A minibinder against bacterial enoyl-[acyl-carrier-protein] reductase

The target, bacterial enoyl-[acyl-carrier-protein] reductase (NADH), possibly a single domain of it: MLLKNKRILISGVANKYSIAAGIAKSMHREGAELAFTYQNERLLKNLSVIAKELGSDVLIQCDVSDDQSIKDSFAELSKSGISLMVLFIP

The starting binder, 75 residues long: DNSSLKKNYLAVLDKDSGKLYIFEIESNDADEIADIAIEILASENYEELAEKFKASSGASSRVIRFAEAAKDNFQ

In silico complex, binder last:
Amino acid sequence: MLLKNKRILISGVANKYSIAAGIAKSMHREGAELAFTYQNERLLKNLSVIAKELGSDVLIQCDVSDDQSIKDSFAELSKSGISLMVLFIP
Amino acid sequence: DNSSLKKNYLAVLDKDSGKLYIFEIESNDADEIADIAIEILASENYEELAEKFKASSGASSRVIRFAEAAKDNFQ
Repeated sequence: MLLKNKRILISGVANKYSIAAGIAKSMHREGAELAFTYQNERLLKNLSVIAKELGSDVLIQCDVSDDQSIKDSFAELSKSGISLMVLFIP
Repeated sequence: DNSSLKKNYLAVLDKDSGKLYIFEIESNDADEIADIAIEILASENYEELAEKFKASSGASSRVIRFAEAAKDNFQ
């Protein structure tokens, strides 16, 4: 497992056919711990299924077009005690 | 099929050095992108590989602001 002990935030997963979903699947297979962003609540249902299949319950709402949303998302993640090493941005 | 390659970004916060490295991966193939990203992350040779995969001057400022916000909240 090449990514053991890596903590990776994946953005851009809308459904199981997203390029980012394929990347997340490969990183999970290599032992990475994953967290995911979503832009709005409409995407959350599909994303939660994918995230659970990849061993993750860390889902963060983040509108990447809004600087305050980005700051709030990372502040929330930091409060839960989760540290990140890597972000994947499609 | 696409006539141009999509740009994908991998931002790595190296907590030992405090540096943020940004890698640009031009591909439309999820398996290829994943293989490259995994090689970068497994090697941990970020300074050399960041130069090899250096983001073009036209890289989205959104990507840079997103990565810097992550750095600010986890340092």

The site centred on a target strand running from Met85 to Ile89, which paired with the binder's first strand through backbone hydrogen bonds. On one side, the binder's first helix lay against target Ile19, Ile23, Ser26 and Glu30 and reached target Leu2 and Leu3. On the other, its third helix covered a hydrophobic patch around target Ile70, Phe74 and Leu77. Both chains had a phenylalanine at position 74 and a lysine at position 6, but every edit below refers to the binder.

The structures and the effects on binding were all computed, so they are plausible estimates rather than measurements.

1. The first trial applied I38K+N73S+F74Q to the starting design. Binder Ile38 had touched target Leu2, Leu3, Ser26 and Glu30, binder Asn73 had met target Phe74 and Ser78, and binder Phe74 had nestled among target Phe74, Leu77, Ser78 and the Ile82–Leu84 loop. Predicted binding was reduced, and the edits were dropped. The new lysine formed a salt bridge with target Glu30, but the serine lost the hydrogen bond to target Ser78, and the glutamine only bonded to the backbone of target Ile82. Lost aromatic packing may have outweighed the polar gains.

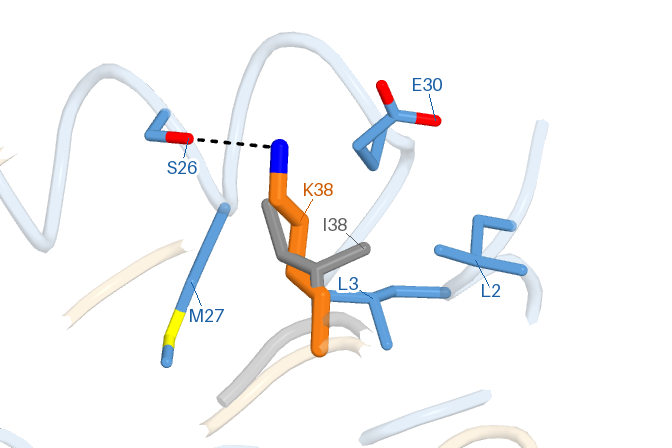
I38K beside target Leu2, Leu3, Ser26 and Glu30, with the old side chain gray, the new one orange and the target residues blue. Here and below, any dashes link polar atoms that lie close in one sampled model; only those that persist from model to model count as bonds in the text.

2. L13I altered a binder strand residue whose backbone was hydrogen-bonded to target Met85. The edit was predicted to be tolerated, and the starting design stayed in place. Isoleucine made the same bond, probably because a branched aliphatic residue readily adopts the extended shape that strand pairing requires.

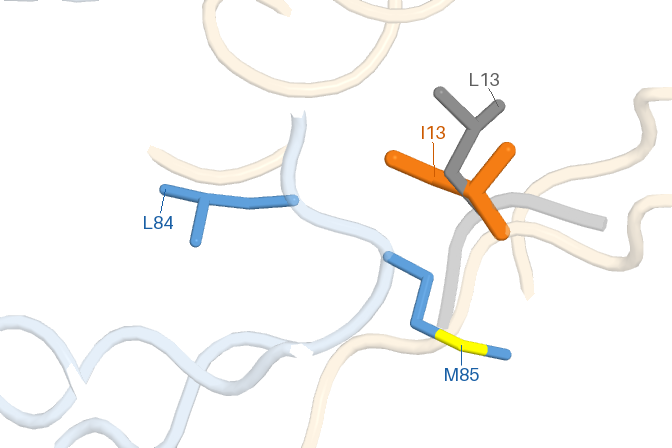
L13I with target Leu84 and Met85.

3. E44Y replaced a loop glutamate of the binder that had formed a salt bridge with target Lys6. Predicted binding was essentially unchanged, and the edit was not kept. The tyrosine found no lasting partner, which suggested that the bridge had been worth little. Ion pairs often barely repay the cost of shedding their water.

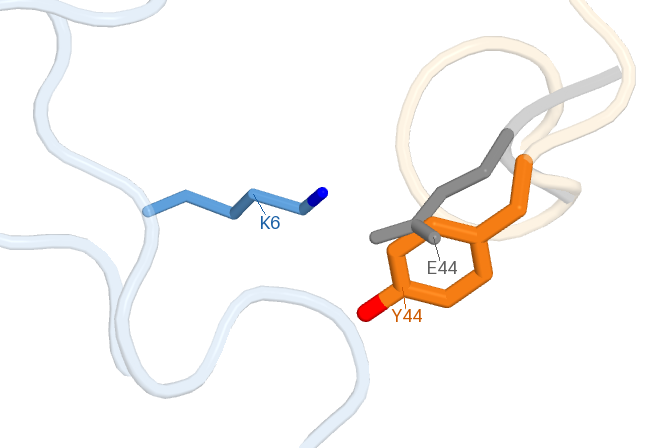
E44Y with target Lys6.

4. In A34S+R65K+F74S, the outgoing alanine had rested on target Ile23, the arginine had paired with target Asp67, and the phenylalanine had filled the hollow by target Leu77 and Leu84. The combination was predicted to be damaging and was set aside. Binder Lys65 preserved the salt bridge, whereas binder Ser34 only grazed the target and binder Ser74 made no stable contact. Emptying the hydrophobic hollow was a likely cost, although this edit was not tested alone.

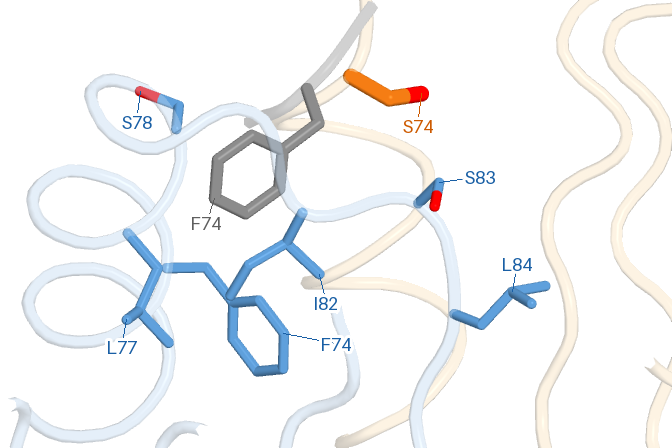
F74S among target Phe74, Leu77, Ser78, Ile82 and Leu84.

5. E44A+A70G+F74Y changed the binder's partner for target Lys6, an alanine lying against target Phe74, and the ring in the hollow. Predicted binding was reduced, so the starting design remained. The tyrosine hydrogen-bonded to the backbone of target Ile82 and Ser83 but no longer packed against target Phe74 or Leu84. The salt bridge disappeared, and binder positions 69, 70 and 73 lost most of their hold on target Phe74. The added hydroxyl may have displaced the ring, while glycine may have loosened the helix.

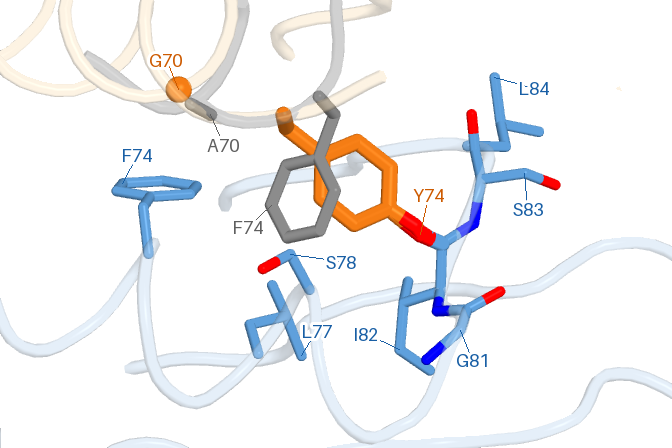
F74Y+A70G near target Phe74, Leu77, Ile82 and Ser83.

6. Next came I33F+A42V+A69V. Binder Ile33 had sat against target Ile23 and Phe88, binder Ala42 had brushed target Leu2 and Leu3, and binder Ala69 had touched target Phe74. These edits were predicted to be severely damaging and were discarded. The new phenylalanine retained target Ile23 but lost Phe88, binder Val42 remained marginal, and binder Val69 met target Ile70 and Lys71 instead of Phe74. Binder Ala34 and Ile38 also lost contacts, suggesting that the added bulk disturbed the seating of the helices.

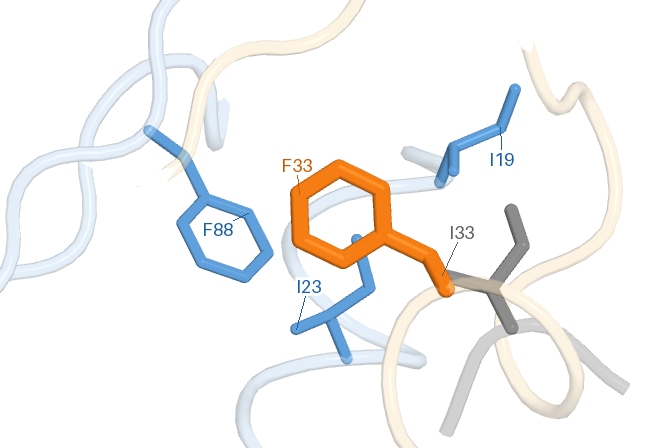
I33F with target Ile19, Ile23 and Phe88.

7. R65E reversed the charge of the binder residue that had paired with target Asp67. Predicted binding was about unchanged, and the arginine was retained. The glutamate lay close to the like-charged aspartate, and binder Phe74 lost its contact with target Ser78. That even a reversal mattered so little implied a weak electrostatic contribution here, perhaps because water screened the charges.

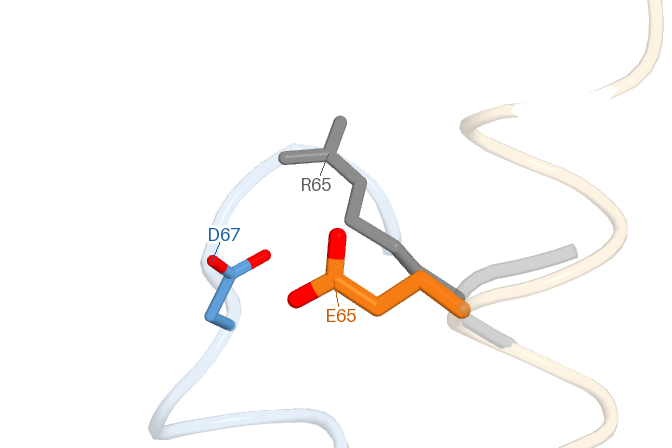
R65E with target Asp67.

8. E44G removed the binder side chain that had bridged to target Lys6. The change was predicted to be tolerated but was not carried forward. Glycine made no persistent contact, while elsewhere binder Phe66 picked up target Leu9. Together with the tyrosine variant, this argued that the loop's salt bridge was dispensable.

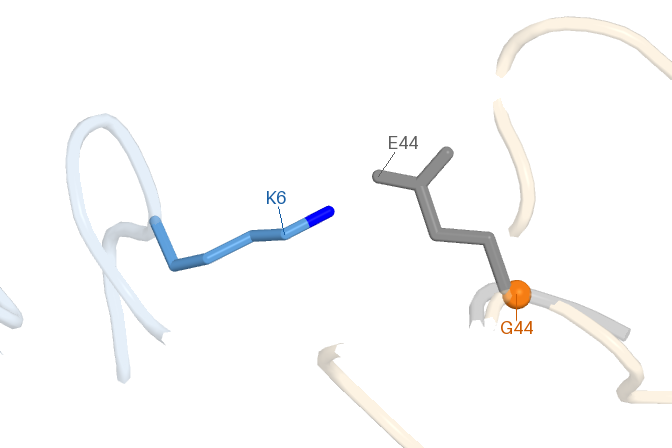
E44G with target Lys6.

9. A37M+E39K+G58S involved an alanine that had only just reached target Met27 and two helical residues without steady target partners. Predicted binding was improved, and this became the best design so far. Binder Met37 packed against target Ile23, Met27 and Phe88, while the new lysine and serine stayed out of contact. Binder Ile38 traded target Leu3 and Ser26 for Met27, and binder Leu41 gained a backbone hydrogen bond to target Lys6. A flexible, nonpolar chain filling spare room was the most visible explanation, though the other edits could have contributed.

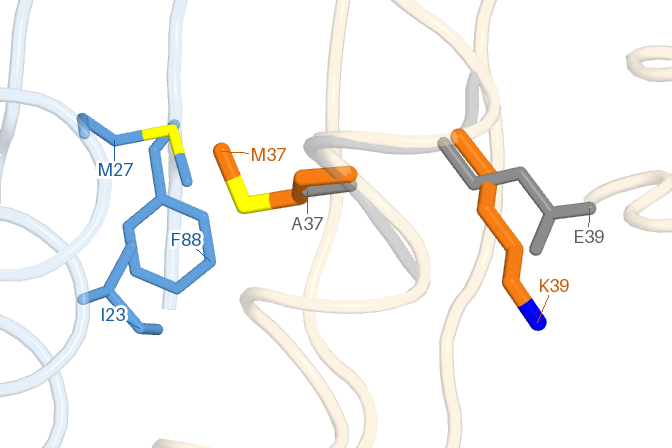
A37M+E39K with target Ile23, Met27 and Phe88.

10. L13V+I33V+R62A was made on this new background. Binder Leu13 had paired with target Met85, binder Ile33 had touched target Ile23, and binder Arg62 had hydrogen-bonded to the backbone of target Pro90. The set was predicted to be damaging and was dropped. Binder Val33 still reached target Ile23 and the alanine met target Val64, but the bonds to target Met85 and Pro90 were gone. Loosening both ends of the paired strand offered a plausible reason.

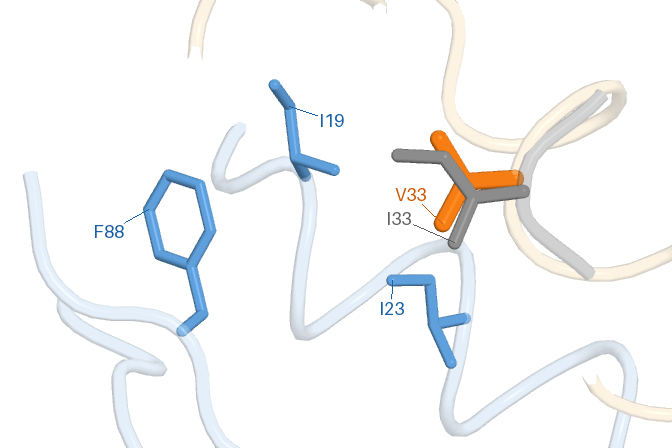
I33V with target Ile19, Ile23 and Phe88.

11. Y9F+K15L+M37I replaced a tyrosine paired through its backbone with target Ile89, a loop lysine with no regular partner, and the methionine lodged among target Ile23, Met27 and Phe88. Predicted binding was greatly reduced, and none of the edits was kept. The phenylalanine preserved the pairing, and the leucine added packing along target Ile82–Leu84 and a backbone bond to target Ser83. However, binder Ile37 fell short of target Met27, and binder Ala30 left target Ile19 and Gly22. The shorter, branched chain may have unseated the first helix, but its share of the loss was not isolated.

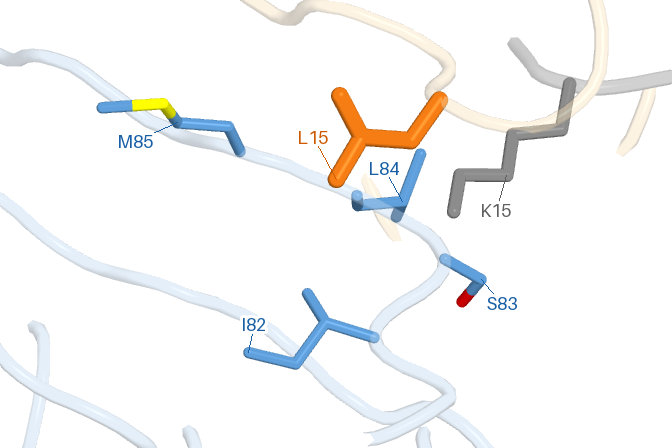
K15L beside target Ile82, Ser83, Leu84 and Met85, with the old binder laid onto the new pose.

12. I38F enlarged a binder residue that lay against target Leu2, Met27 and Glu30. This edit was predicted to be damaging, so isoleucine stayed. The ring touched target Leu3, Ser26, Met27 and Glu30 but gave up Leu2, and backbone hydrogen bonds to target Lys6 and Ser78 were lost. Accommodating a rigid ring probably shifted the binder at the expense of other contacts.

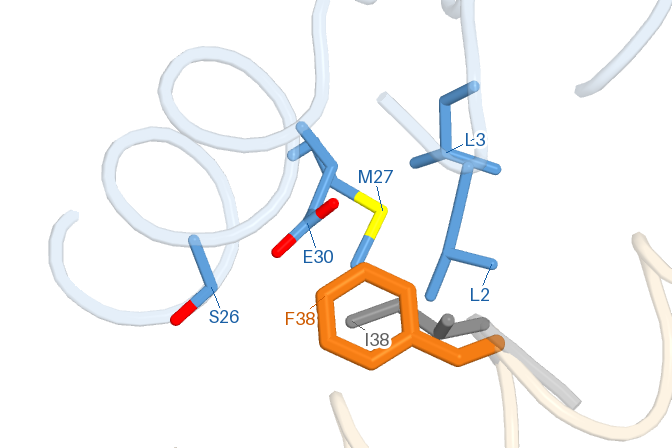
I38F among target Leu2, Leu3, Ser26, Met27 and Glu30.

13. Before N8V+I33L+F66M, binder Asn8 had rested on target Phe88, binder Ile33 on target Ile23, and binder Phe66 on target Cys62, Ile70, Phe74 and Ile89. With the edits, predicted binding was reduced, and they were abandoned. The valine and leucine made only glancing contacts, and the methionine touched target Val64 and Phe74. The backbone bonds to target Met85, Leu87 and Ile89 all vanished, suggesting that one or more of the original side chains had helped to align the strands.

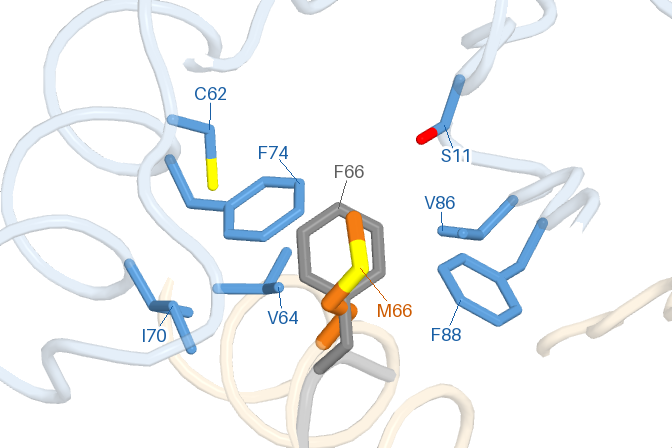
F66M near target Cys62, Val64, Ile70 and Phe74.

14. N73D put a negative charge where the binder's asparagine had touched target Phe74 and made a backbone hydrogen bond to target Ser78. It was predicted to be damaging and was not adopted. The aspartate kept target Phe74 but bonded to the backbone of target Ala75 instead. Farther away, binder Met37 lost target Ile23, and the bonds to target Lys6 and Pro90 disappeared. The altered hydrogen bonding may have drawn the binder into a less suitable position.

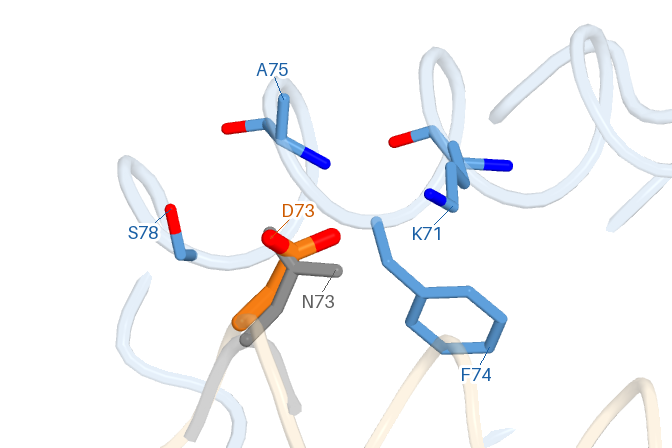
N73D with target Phe74, Ala75 and Ser78.

15. A34Y substituted a large ring for a binder alanine that had lightly brushed target Ile23, Ser26 and Met27. Predicted binding was reduced, and the alanine remained. The tyrosine lay against target Ser26 and Met27 and bonded to the backbone of the former. Meanwhile, binder Ala30 parted from target Ile19 and Gly22, and binder Ile38 from target Leu2. The ring seemed to act as a wedge between the helices.

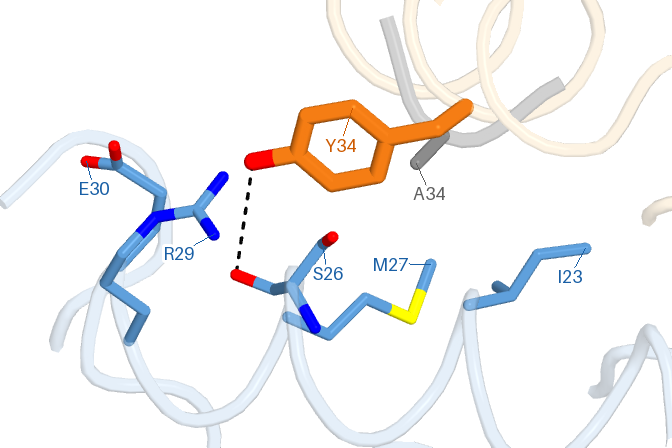
A34Y with target Ile23, Ser26, Met27 and Glu30.

16. N73K put a positive charge in place of the binder asparagine that had contacted target Phe74 and Ser78. The edit was predicted to be advantageous and was incorporated into the best design so far. Lysine packed along target Phe74, Ala75 and Ser78, although the backbone hydrogen bond was absent and binder Phe66 lost target Cys62. No salt bridge appeared, so the benefit probably came from laying the lysine's long hydrocarbon stem against the target helix.

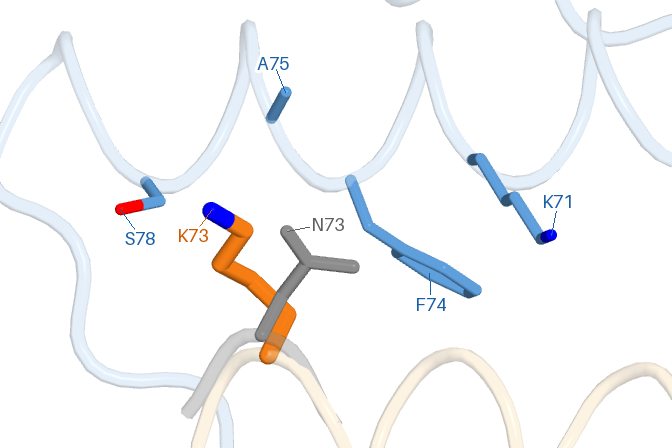
N73K with target Phe74, Ala75 and Ser78.

17. I38M+A42Y+E44R followed. The isoleucine had contacted target Leu2, Met27 and Glu30, the alanine had skimmed target Leu2 and Leu3, and the glutamate had paired with target Lys6. Predicted binding was reduced, and the edits were left behind. The methionine added target Leu3, the tyrosine leaned on target Leu2, and the arginine found no stable partner. The contacts did not explain this result well, since packing increased and losing the salt bridge had earlier been tolerated.

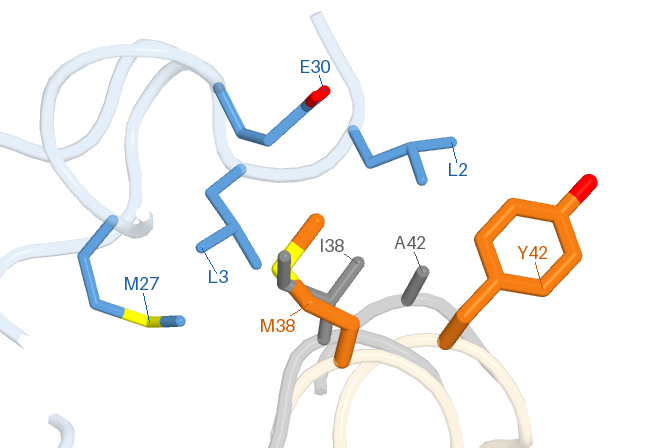
I38M+A42Y with target Leu2, Leu3, Met27 and Glu30.

18. L13M changed the binder's strand leucine, which by now both packed against target Met85 and paired with its backbone. The edit was predicted to be strongly damaging, so leucine was kept. Methionine preserved both interactions and also reached target Leu84, but a hydrogen bond between binder Lys15 and target Ser83 was lost. The longer chain may have disturbed the adjoining loop, although so small a change in contacts hardly accounted for the size of the effect.

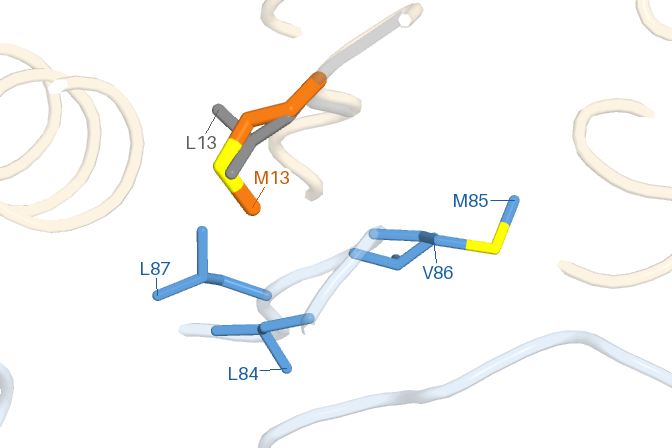
L13M with target Leu84, Met85, Val86 and Leu87.

19. K6A+L13I+S61E altered the same leucine beside target Met85, together with two binder residues that had no consistent target contact. Predicted binding was reduced, and the edits were not retained. Binder Ala6 and Glu61 remained unengaged. The isoleucine kept the backbone bond but lost the packing against target Met85, and binder Lys15 again lost target Ser83. Because L13I alone had been tolerated in the starting design, either leucine had become more valuable in this setting or the other edits carried an indirect cost.

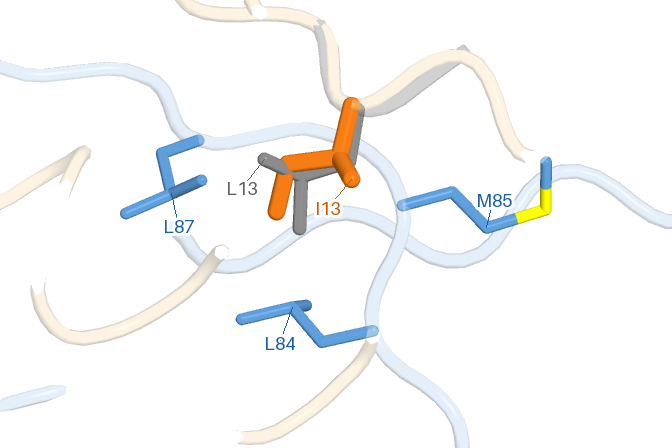
L13I with target Leu84, Met85 and Leu87.

The best design overall came from trial 16 and carried A37M+E39K+G58S+N73K. Its predicted binding was greatly improved over the start, and its interface was modelled with confidence.

Its sequence: DNSSLKKNYLAVLDKDSGKLYIFEIESNDADEIADIMIKILASENYEELAEKFKASSSASSRVIRFAEAAKDKFQ

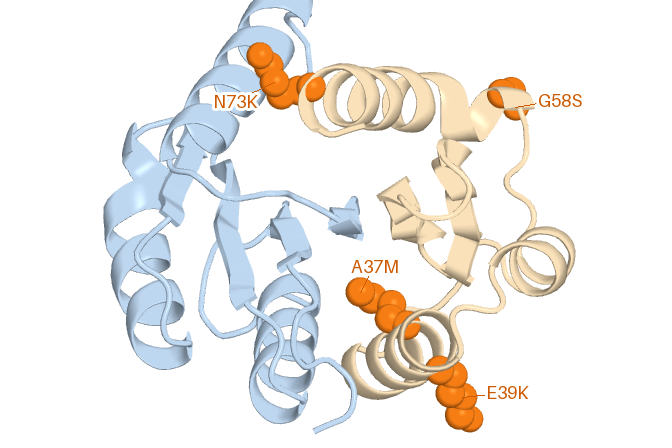
The whole final complex, with the target pale blue, the binder pale orange and the side chains that differ from the start as orange spheres.

For this target, the predictions favored a paired strand flanked by closely fitted, largely nonpolar helical faces. Binder Tyr9, Ala11 and Leu13 supplied the backbone pairing with target Ile89, Leu87 and Met85. Leucine was the safest choice at position 13, and methionine was one to avoid. On the binder's first helix, the favored pattern was small residues at 30 and 34, isoleucine at 33 and 38, leucine at 41, and a long, flexible methionine at 37 reaching target Ile23, Met27 and Phe88. Aromatic rings at 34 or 38 were disfavored, as was a combination that placed one at 33.

On the binder's third helix, the favored design kept phenylalanines at 66 and 74 and alanines at 69 and 70 around target Phe74, although these were only varied alongside other edits. Position 73 did best with lysine and worst with aspartate. The salt bridges from binder positions 44 and 65 appeared to matter little. Overall, the predictions favored filling available hydrophobic space while preserving the strand pairing and the seating of both helices, and disfavored local contacts gained at their expense.